Tuning a minibinder against a putative secreted protein from Corynebacterium

The target is a putative secreted protein from Corynebacterium.

Target sequence: MSSPRSLSKKLALTTGALGAALTLGAFGNTAAAGAAPAHHNVDPNKPVITDSFTVIDSSNQTLCDVYSYFTPSTHKGKVDTICRTKHEPVNVVPNCPPTPSTKPVLTTSGTRGKLDCTSQGSPMHNVTHLQVGQTKTATPAGHGAPVTITALQNGIFKISGPAGSIGKIGPGMMRVEA

Starting minibinder: GLTIQVADISVDFNDDASSGLIEFLAKHMYKNKKEELSPEQKKKMEDFLDFMEKEKKEHPEEFAEYDD

This is the structural model for those sequences.
């Protein structure tokens, strides 16, 4: 025989509070961060974001936006990245000239990389500056490959999965390697 | 419903969400963002996760799908 009450009602009764919703966990400093936290309704058949951040190299030339997703019904996680650099190489993405409105980017999805074209900028969310030799790893929930970003010399980021490099990006260069 | 917020990530669970899914995601989000939290924020999350562990011991069937 299972409990007839939802978890939110159990929490409200335990604390002596009754309400339609309870917010639990840590509340960040939203004024300093500039943006309110993103709210994601959980749908078992759709990916839910479980982590996001931006990494920037120590010379402020190259950045990656990193997003970690989880799909409840499949128990699968996936890490997506979108990386860009100040000195975009030319002619690496067909029909993507470096203009104020479009930029070539290196994207990774899971363990695969792609050169792509975007008109969207970086949200610059939870920025971490990586010094040469430092890494940051995103590990998805469930079954999915972690992705590690490594800061190399000269403003280069290497994006790696468990089998090795997925791609590299830095001033004058962006390259898929898996 | 229940909202779990850890740093800049917030997820909203409807009343149909299983206790296992809620614990699974809350644990993962906390692990990802723990170092961004104040001691008070860490305490709140750890108390919640302790509550969920007690619930799991009393109602293991509600957690079975994500109990890995």
């Amino acid at each position: 025989m299972s409990s007839p009450r939802s978890l939110s009602k159990k929490l409200a009764l335990t604390t002596g509070a009754l309400g339609a919703a309870l917010t639990l966990g840590a509340f960040g400093n939203t004024a300093a961060a500039g943006a309110a936290p993103a709210h994601h309704n959980v749908d078992p058949n759709k990916p839910v974001i479980t982590d996001s951040f931006t990494v920037i190299d120590s010379s402020n030339q190259t950045l990656c936006d990193v997003y970690s997703y989880f799909t409840p019904s499949t128990h699968k996680g996936k890490v997506d990245t979108i990386c860009r650099t100040k000195h975009e190489p030319v002619n690496v993405v067909p029909n993507c000239p470096p203009t104020p409105s479009t930029k070539p980017v290196l994207t990774t999805s899971g363990t695969r990389g792609k050169l792509d074209c975007t008109s969207q900028g970086s949200p610059m969310h939870n920025v971490t500056h990586l010094q040469v030799g430092q890494t940051k790893t995103a590990t998805p929930a469930g079954h999915g490959a972690p992705v590690t970003i490594t800061a190399l010399q000269n403003g280069i980021f290497k994006i790696s999965g468990p089998a090795g490099s997925i791609g590299k990006i830095g001033p004058g260069m962006m390259r898929v390697e898996a | 419903g229940l909202t779990i917020q850890v740093a800049d990530i917030s997820v909203d669970f409807n009343d149909d969400a299983s206790s296992g899914l809620i614990e699974f995601l809350a644990k993962h989000m906390y692990k990802n963002k723990k170092e961004e939290l104040s001691p008070e924020q860490k305490k709140k999350m750890e108390d919640f996760l302790d509550f969920m562990e007690k619930e799991k011991k009393e109602h293991p069937e509600e957690f079975a799908e994500y109990d890995d």

All structures here, and all verdicts on binding, are computed rather than measured.

If only mutations that improve binding make the cut, does A7G/L21F qualify? It doesn't; predicted binding falls sharply. In the binder's first helix, L21 rests against target P72, and the larger phenylalanine also reaches V42 and F70. Binder loop position 7 only grazes the target either way. Elsewhere, binder D12 and Y66 lose hydrogen bonds, so the ring may unsettle its neighbours, though the two mutations cannot be separated here. The starting design remains the template, the best design so far.

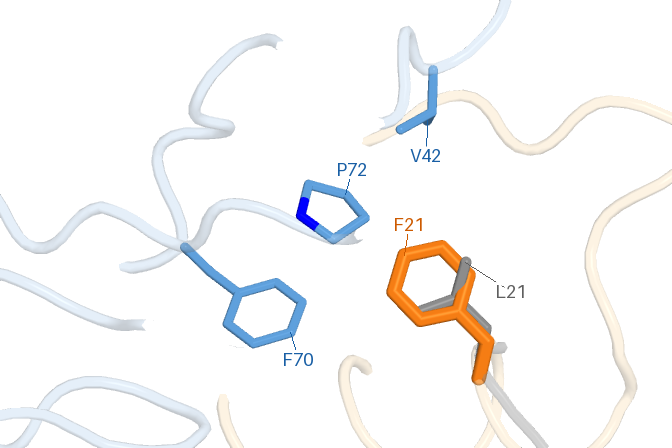
L21F beside target V42, F70 and P72, with the old side chain gray, the new one orange and target residues blue. These views use one predicted model apiece and draw its polar contacts as dashes; some don't hold up in repeat predictions, and the text doesn't count them.

True or false: I22L/K44R binds about as well as the template? True, by prediction. Binder position 22 loosens its contact with target L7, while position 44 keeps its positive charge and still only brushes target F27. Both swaps are conservative, and neither is kept.

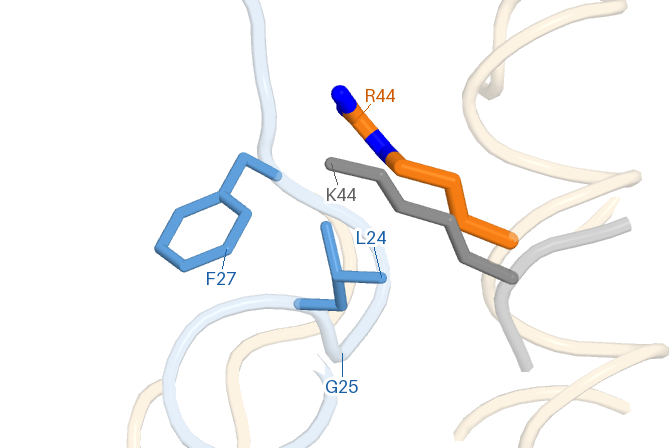
K44R near target L24, G25 and F27.

Is D8S/E65D beneficial, detrimental or neutral? Neutral, in the model. Serine at binder position 8 hydrogen-bonds to target N126 as aspartate does, suggesting that this contact needs no charge. Either acid at binder position 65 merely skims target H75. The template stays.

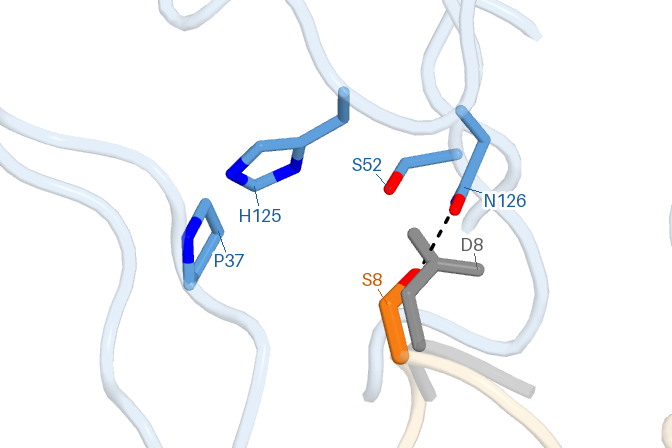
D8S with target P37, S52, H125 and N126.

Would E61S be worth keeping for binding? Not especially; predicted binding hardly moves. Neither residue at this spot in the binder's third helix makes lasting contact with the target, and the mutation is dropped.

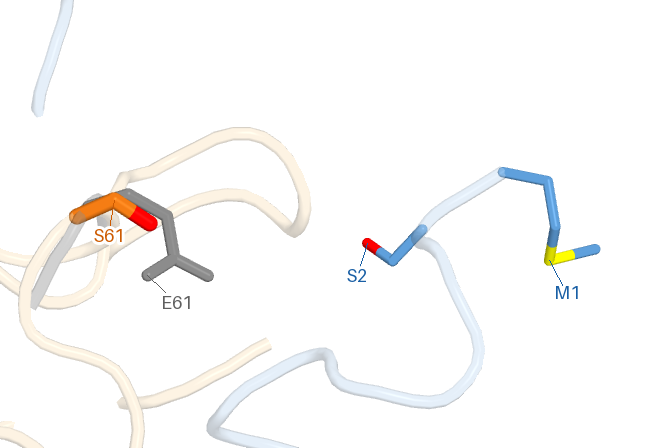
E61S shown with target M1 and S2.

Does K33R/Q41S qualify as an improvement? It doesn't; computed binding is far worse. In the template, K33 in the first helix forms a salt bridge with target D51 and a hydrogen bond to the backbone of target S52, while Q41 in the second helix grazes target F27 and G28. The variant cannot be placed reliably on the target, so there are no new contacts to explain the loss. It is set aside.

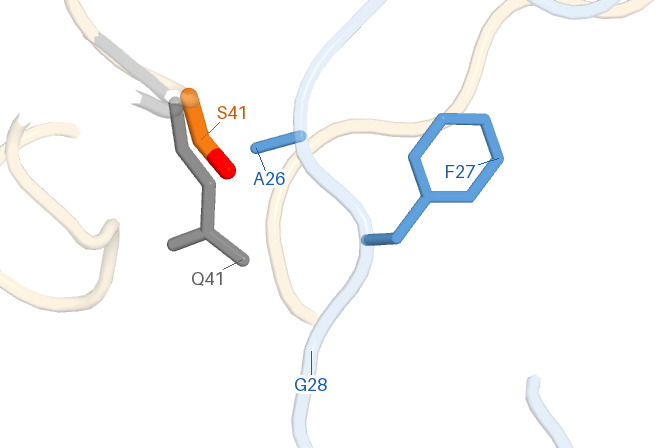
Q41S, laid onto the template's pose, near target A26, F27 and G28.

Is it true that S10A/K33R and the template bind about equally? No; the variant is predicted to bind better. In the binder's second strand, alanine gives up serine's hydrogen bond to target H39 but keeps the packing there and the backbone bonds to target A38 and H40. Binder R33 retains lysine's polar contacts and also lies against target D51. Either mutation could supply the gain, but arginine is evidently acceptable, which casts suspicion on Q41S or its pairing with K33R in the previous round. This variant becomes the template.

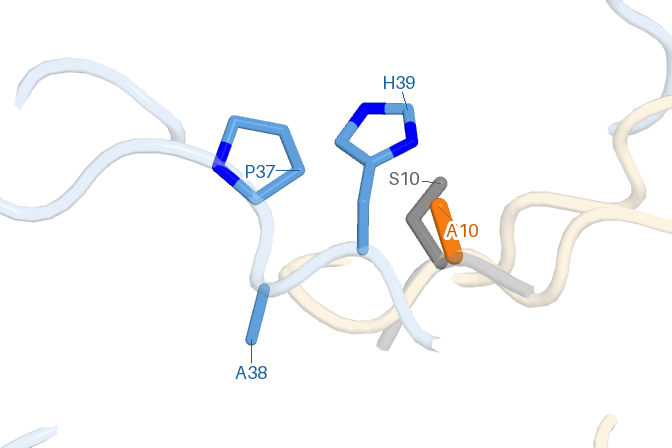
S10A beside target P37, A38 and H39.

Which label fits A7G alone: beneficial, detrimental or neutral? Beneficial, by prediction. Binder A7 has no stable contact, whereas glycine makes a backbone hydrogen bond with target A26. Glycine can adopt backbone angles that alanine resists, which may let the loop approach. That points toward L21F as the first round's problem, although the template has changed since. A7G is carried forward.

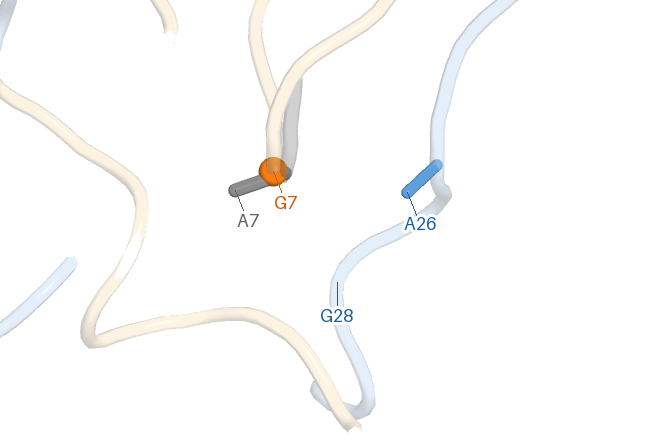
A7G near target A26 and G28.

If M29Y were adopted, would it be worth keeping? No, predicted binding declines steeply. M29, in the binder's first helix, sits against target T50, and with tyrosine the model finds no dependable binding arrangement. Perhaps a rigid ring cannot fit where flexible methionine does. The template keeps M29.

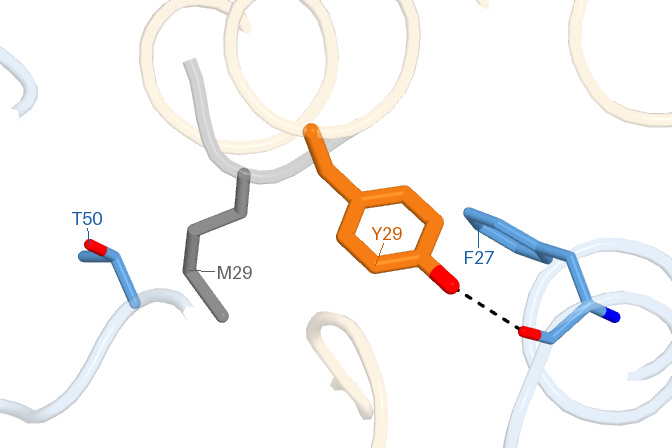
M29Y with target F27 and T50.

With room only for gains in binding, does Q5F/R33H earn a place? It doesn't; modelled binding drops a long way. In the binder's first strand, F5 preserves the backbone bonds and trades contact with target F27 for T23, G25 and H39. Binder H33 hydrogen-bonds to target D51 but loses the salt bridge and the bond to target S52. Histidine is shorter and mostly uncharged, a plausible cause, though Q5F may contribute.

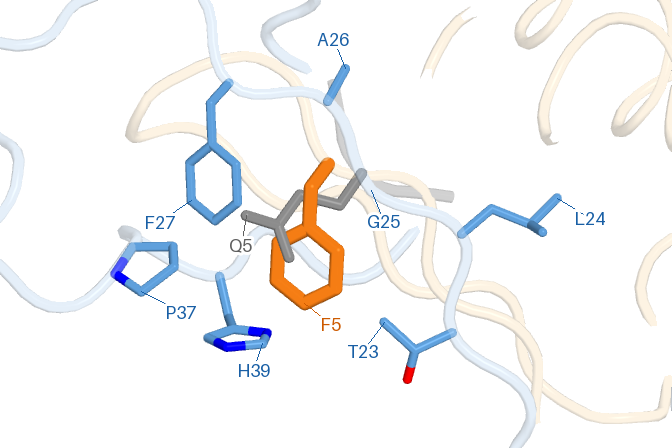
Q5F among target T23, G25, F27, P37 and H39.

V11L/H59F leaves binding about the same: true or false? False; predicted binding improves. In the binder's second strand, V11 touches target V48, and the longer leucine reaches both V42 and V48. Binder loop position 59 stays at the fringe, near target K10. Fuller hydrophobic packing is the likelier explanation, but neither mutation is tested alone. Both join the template.

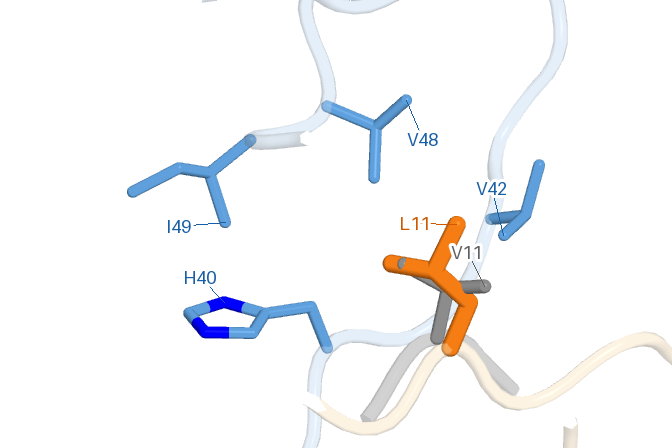
V11L beside target H40, V42, V48 and I49.

Should S19A/F48W be called beneficial, detrimental or neutral? Detrimental, in the model. F48, in the binder's second helix, contacts target L11 and L24, while tryptophan holds only L24. Binder L2 also loses its packing against target L11 and L22, so the bigger ring may disturb this leucine cluster. Binder position 19 makes only glancing contact before and after. Neither mutation is kept.

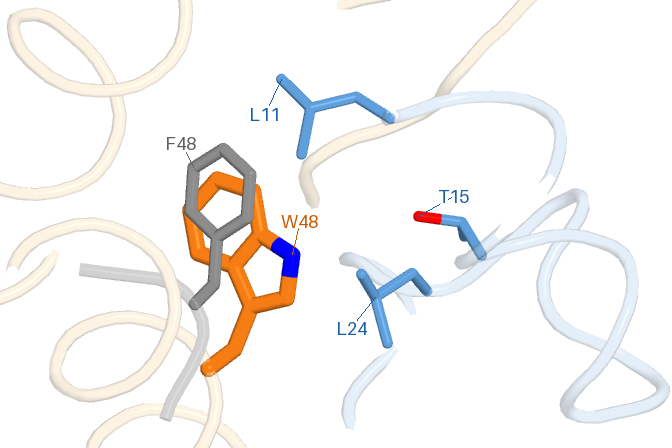
F48W with target L11, T15 and L24.

Would L2E/L25M be worth adopting? No, computed binding is much weaker. L2, in the binder's first strand, nestles among target L7, L11, L22 and L24, and glutamate gives up nearly all of that. The binder shifts, and its backbone bonds to target L22 disappear. Since binder position 25 still meets target F70, putting a charge in a greasy patch is the probable culprit.

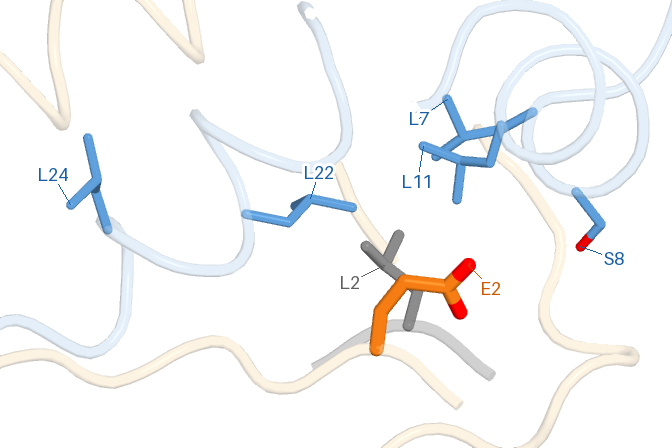
L2E among target L7, S8, L11, L22 and L24.

Does H28F/Q41L clear the bar of better binding? It doesn't; predicted binding goes down. H28, in the binder's first helix, hydrogen-bonds to the backbone of target T139 and A141. Phenylalanine still packs there but has no ring nitrogens to make those bonds. Likewise, binder L41 loses glutamine's bond to the backbone of target A26 and rests on G25 instead. Either polar loss could matter, and the template stands.

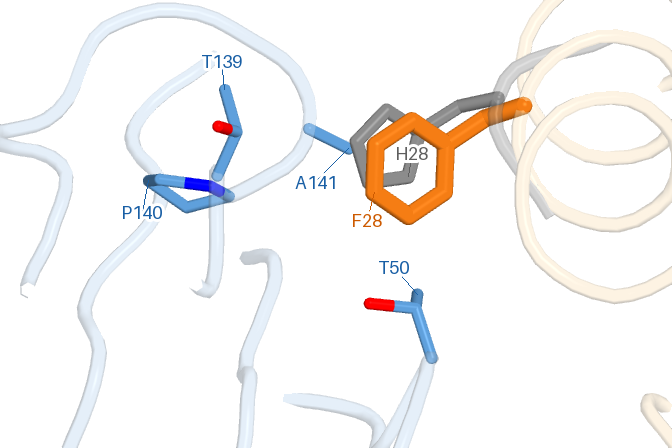
H28F beside target T50, T139, P140 and A141.

Is it fair to say that F24I binds about as well as the template? No; it is predicted to bind worse. F24, in the binder's first helix, lies against target F70 and A141, whereas isoleucine only skims target G142. The site seems to need the ring's reach and flat face, so F24 stays.

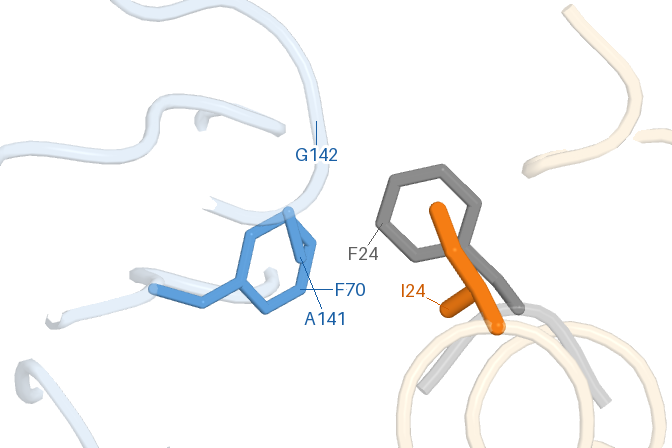
F24I near target F70, A141 and G142.

Beneficial, detrimental or neutral: which describes Q5R/M45E? Detrimental, as computed. Binder R5 still touches target P37 but loses glutamine's contact with F27 and the backbone bond to target L24. In the second helix, binder M45 leans on target G25, while glutamate finds no stable partner. Charges may suit this largely nonpolar stretch poorly, though the blame cannot be divided. Both are discarded.

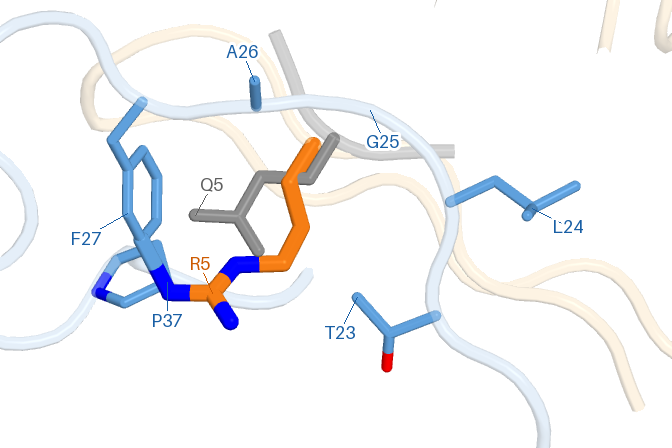
Q5R with target L24, G25, F27 and P37.

Is H28W worth keeping for binding? No, predicted binding declines. Tryptophan touches more of the target, adding T50 and D51, but loses histidine's bonds to the backbone of target T139 and A141. Binder N32 and R33 also lose bonds to the target backbone. Together with the H28F round, this suggests that well-placed hydrogen bonds matter more here than ring size.

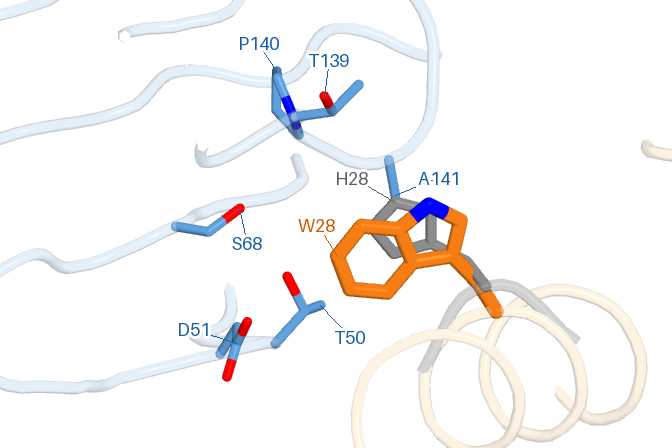
H28W beside target T50, D51, T139, P140 and A141.

The best design overall carries A7G/S10A/V11L/K33R/H59F and is predicted to bind far better than the start, with a confidently modelled interface.

Final sequence: GLTIQVGDIALDFNDDASSGLIEFLAKHMYKNRKEELSPEQKKKMEDFLDFMEKEKKEFPEEFAEYDD

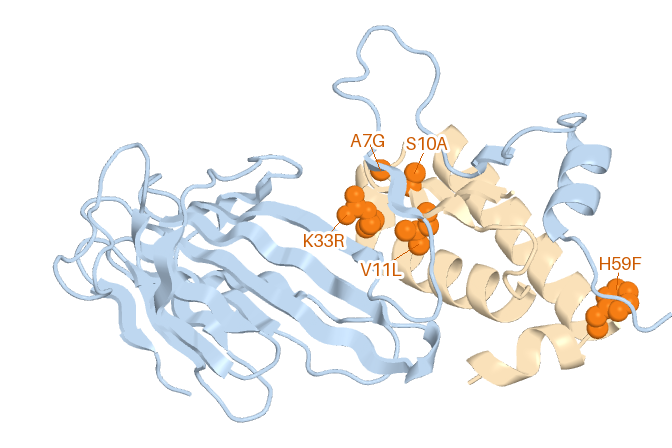
The final complex, with the target pale blue, the binder pale orange and side chains that differ from the start as orange spheres.

The predictions favor a binder whose two strands pair, backbone to backbone, with target L22 to L24 and A38 to V42, with glycine at position 7 in the loop between them. Hydrophobic side chains fill in around this frame: binder L2 and F48 against the target's leucine cluster, binder L11 against target V42 and V48, aromatic F24 against target F70, and flexible M29 against target T50. The favored polar anchors are binder H28, and probably Q41, bonding to the target backbone, plus a long, positive side chain at position 33 for target D51.

The predictions argue against larger rings at binder positions 28 and 29 and against removing the ring at 24. Less certainly, because these mutations come in pairs, they also disfavor charges at 2, 5 and 45 and bulkier aromatics at 21 and 48. On this target, extra packing appears to be a poor trade when it costs the polar anchors.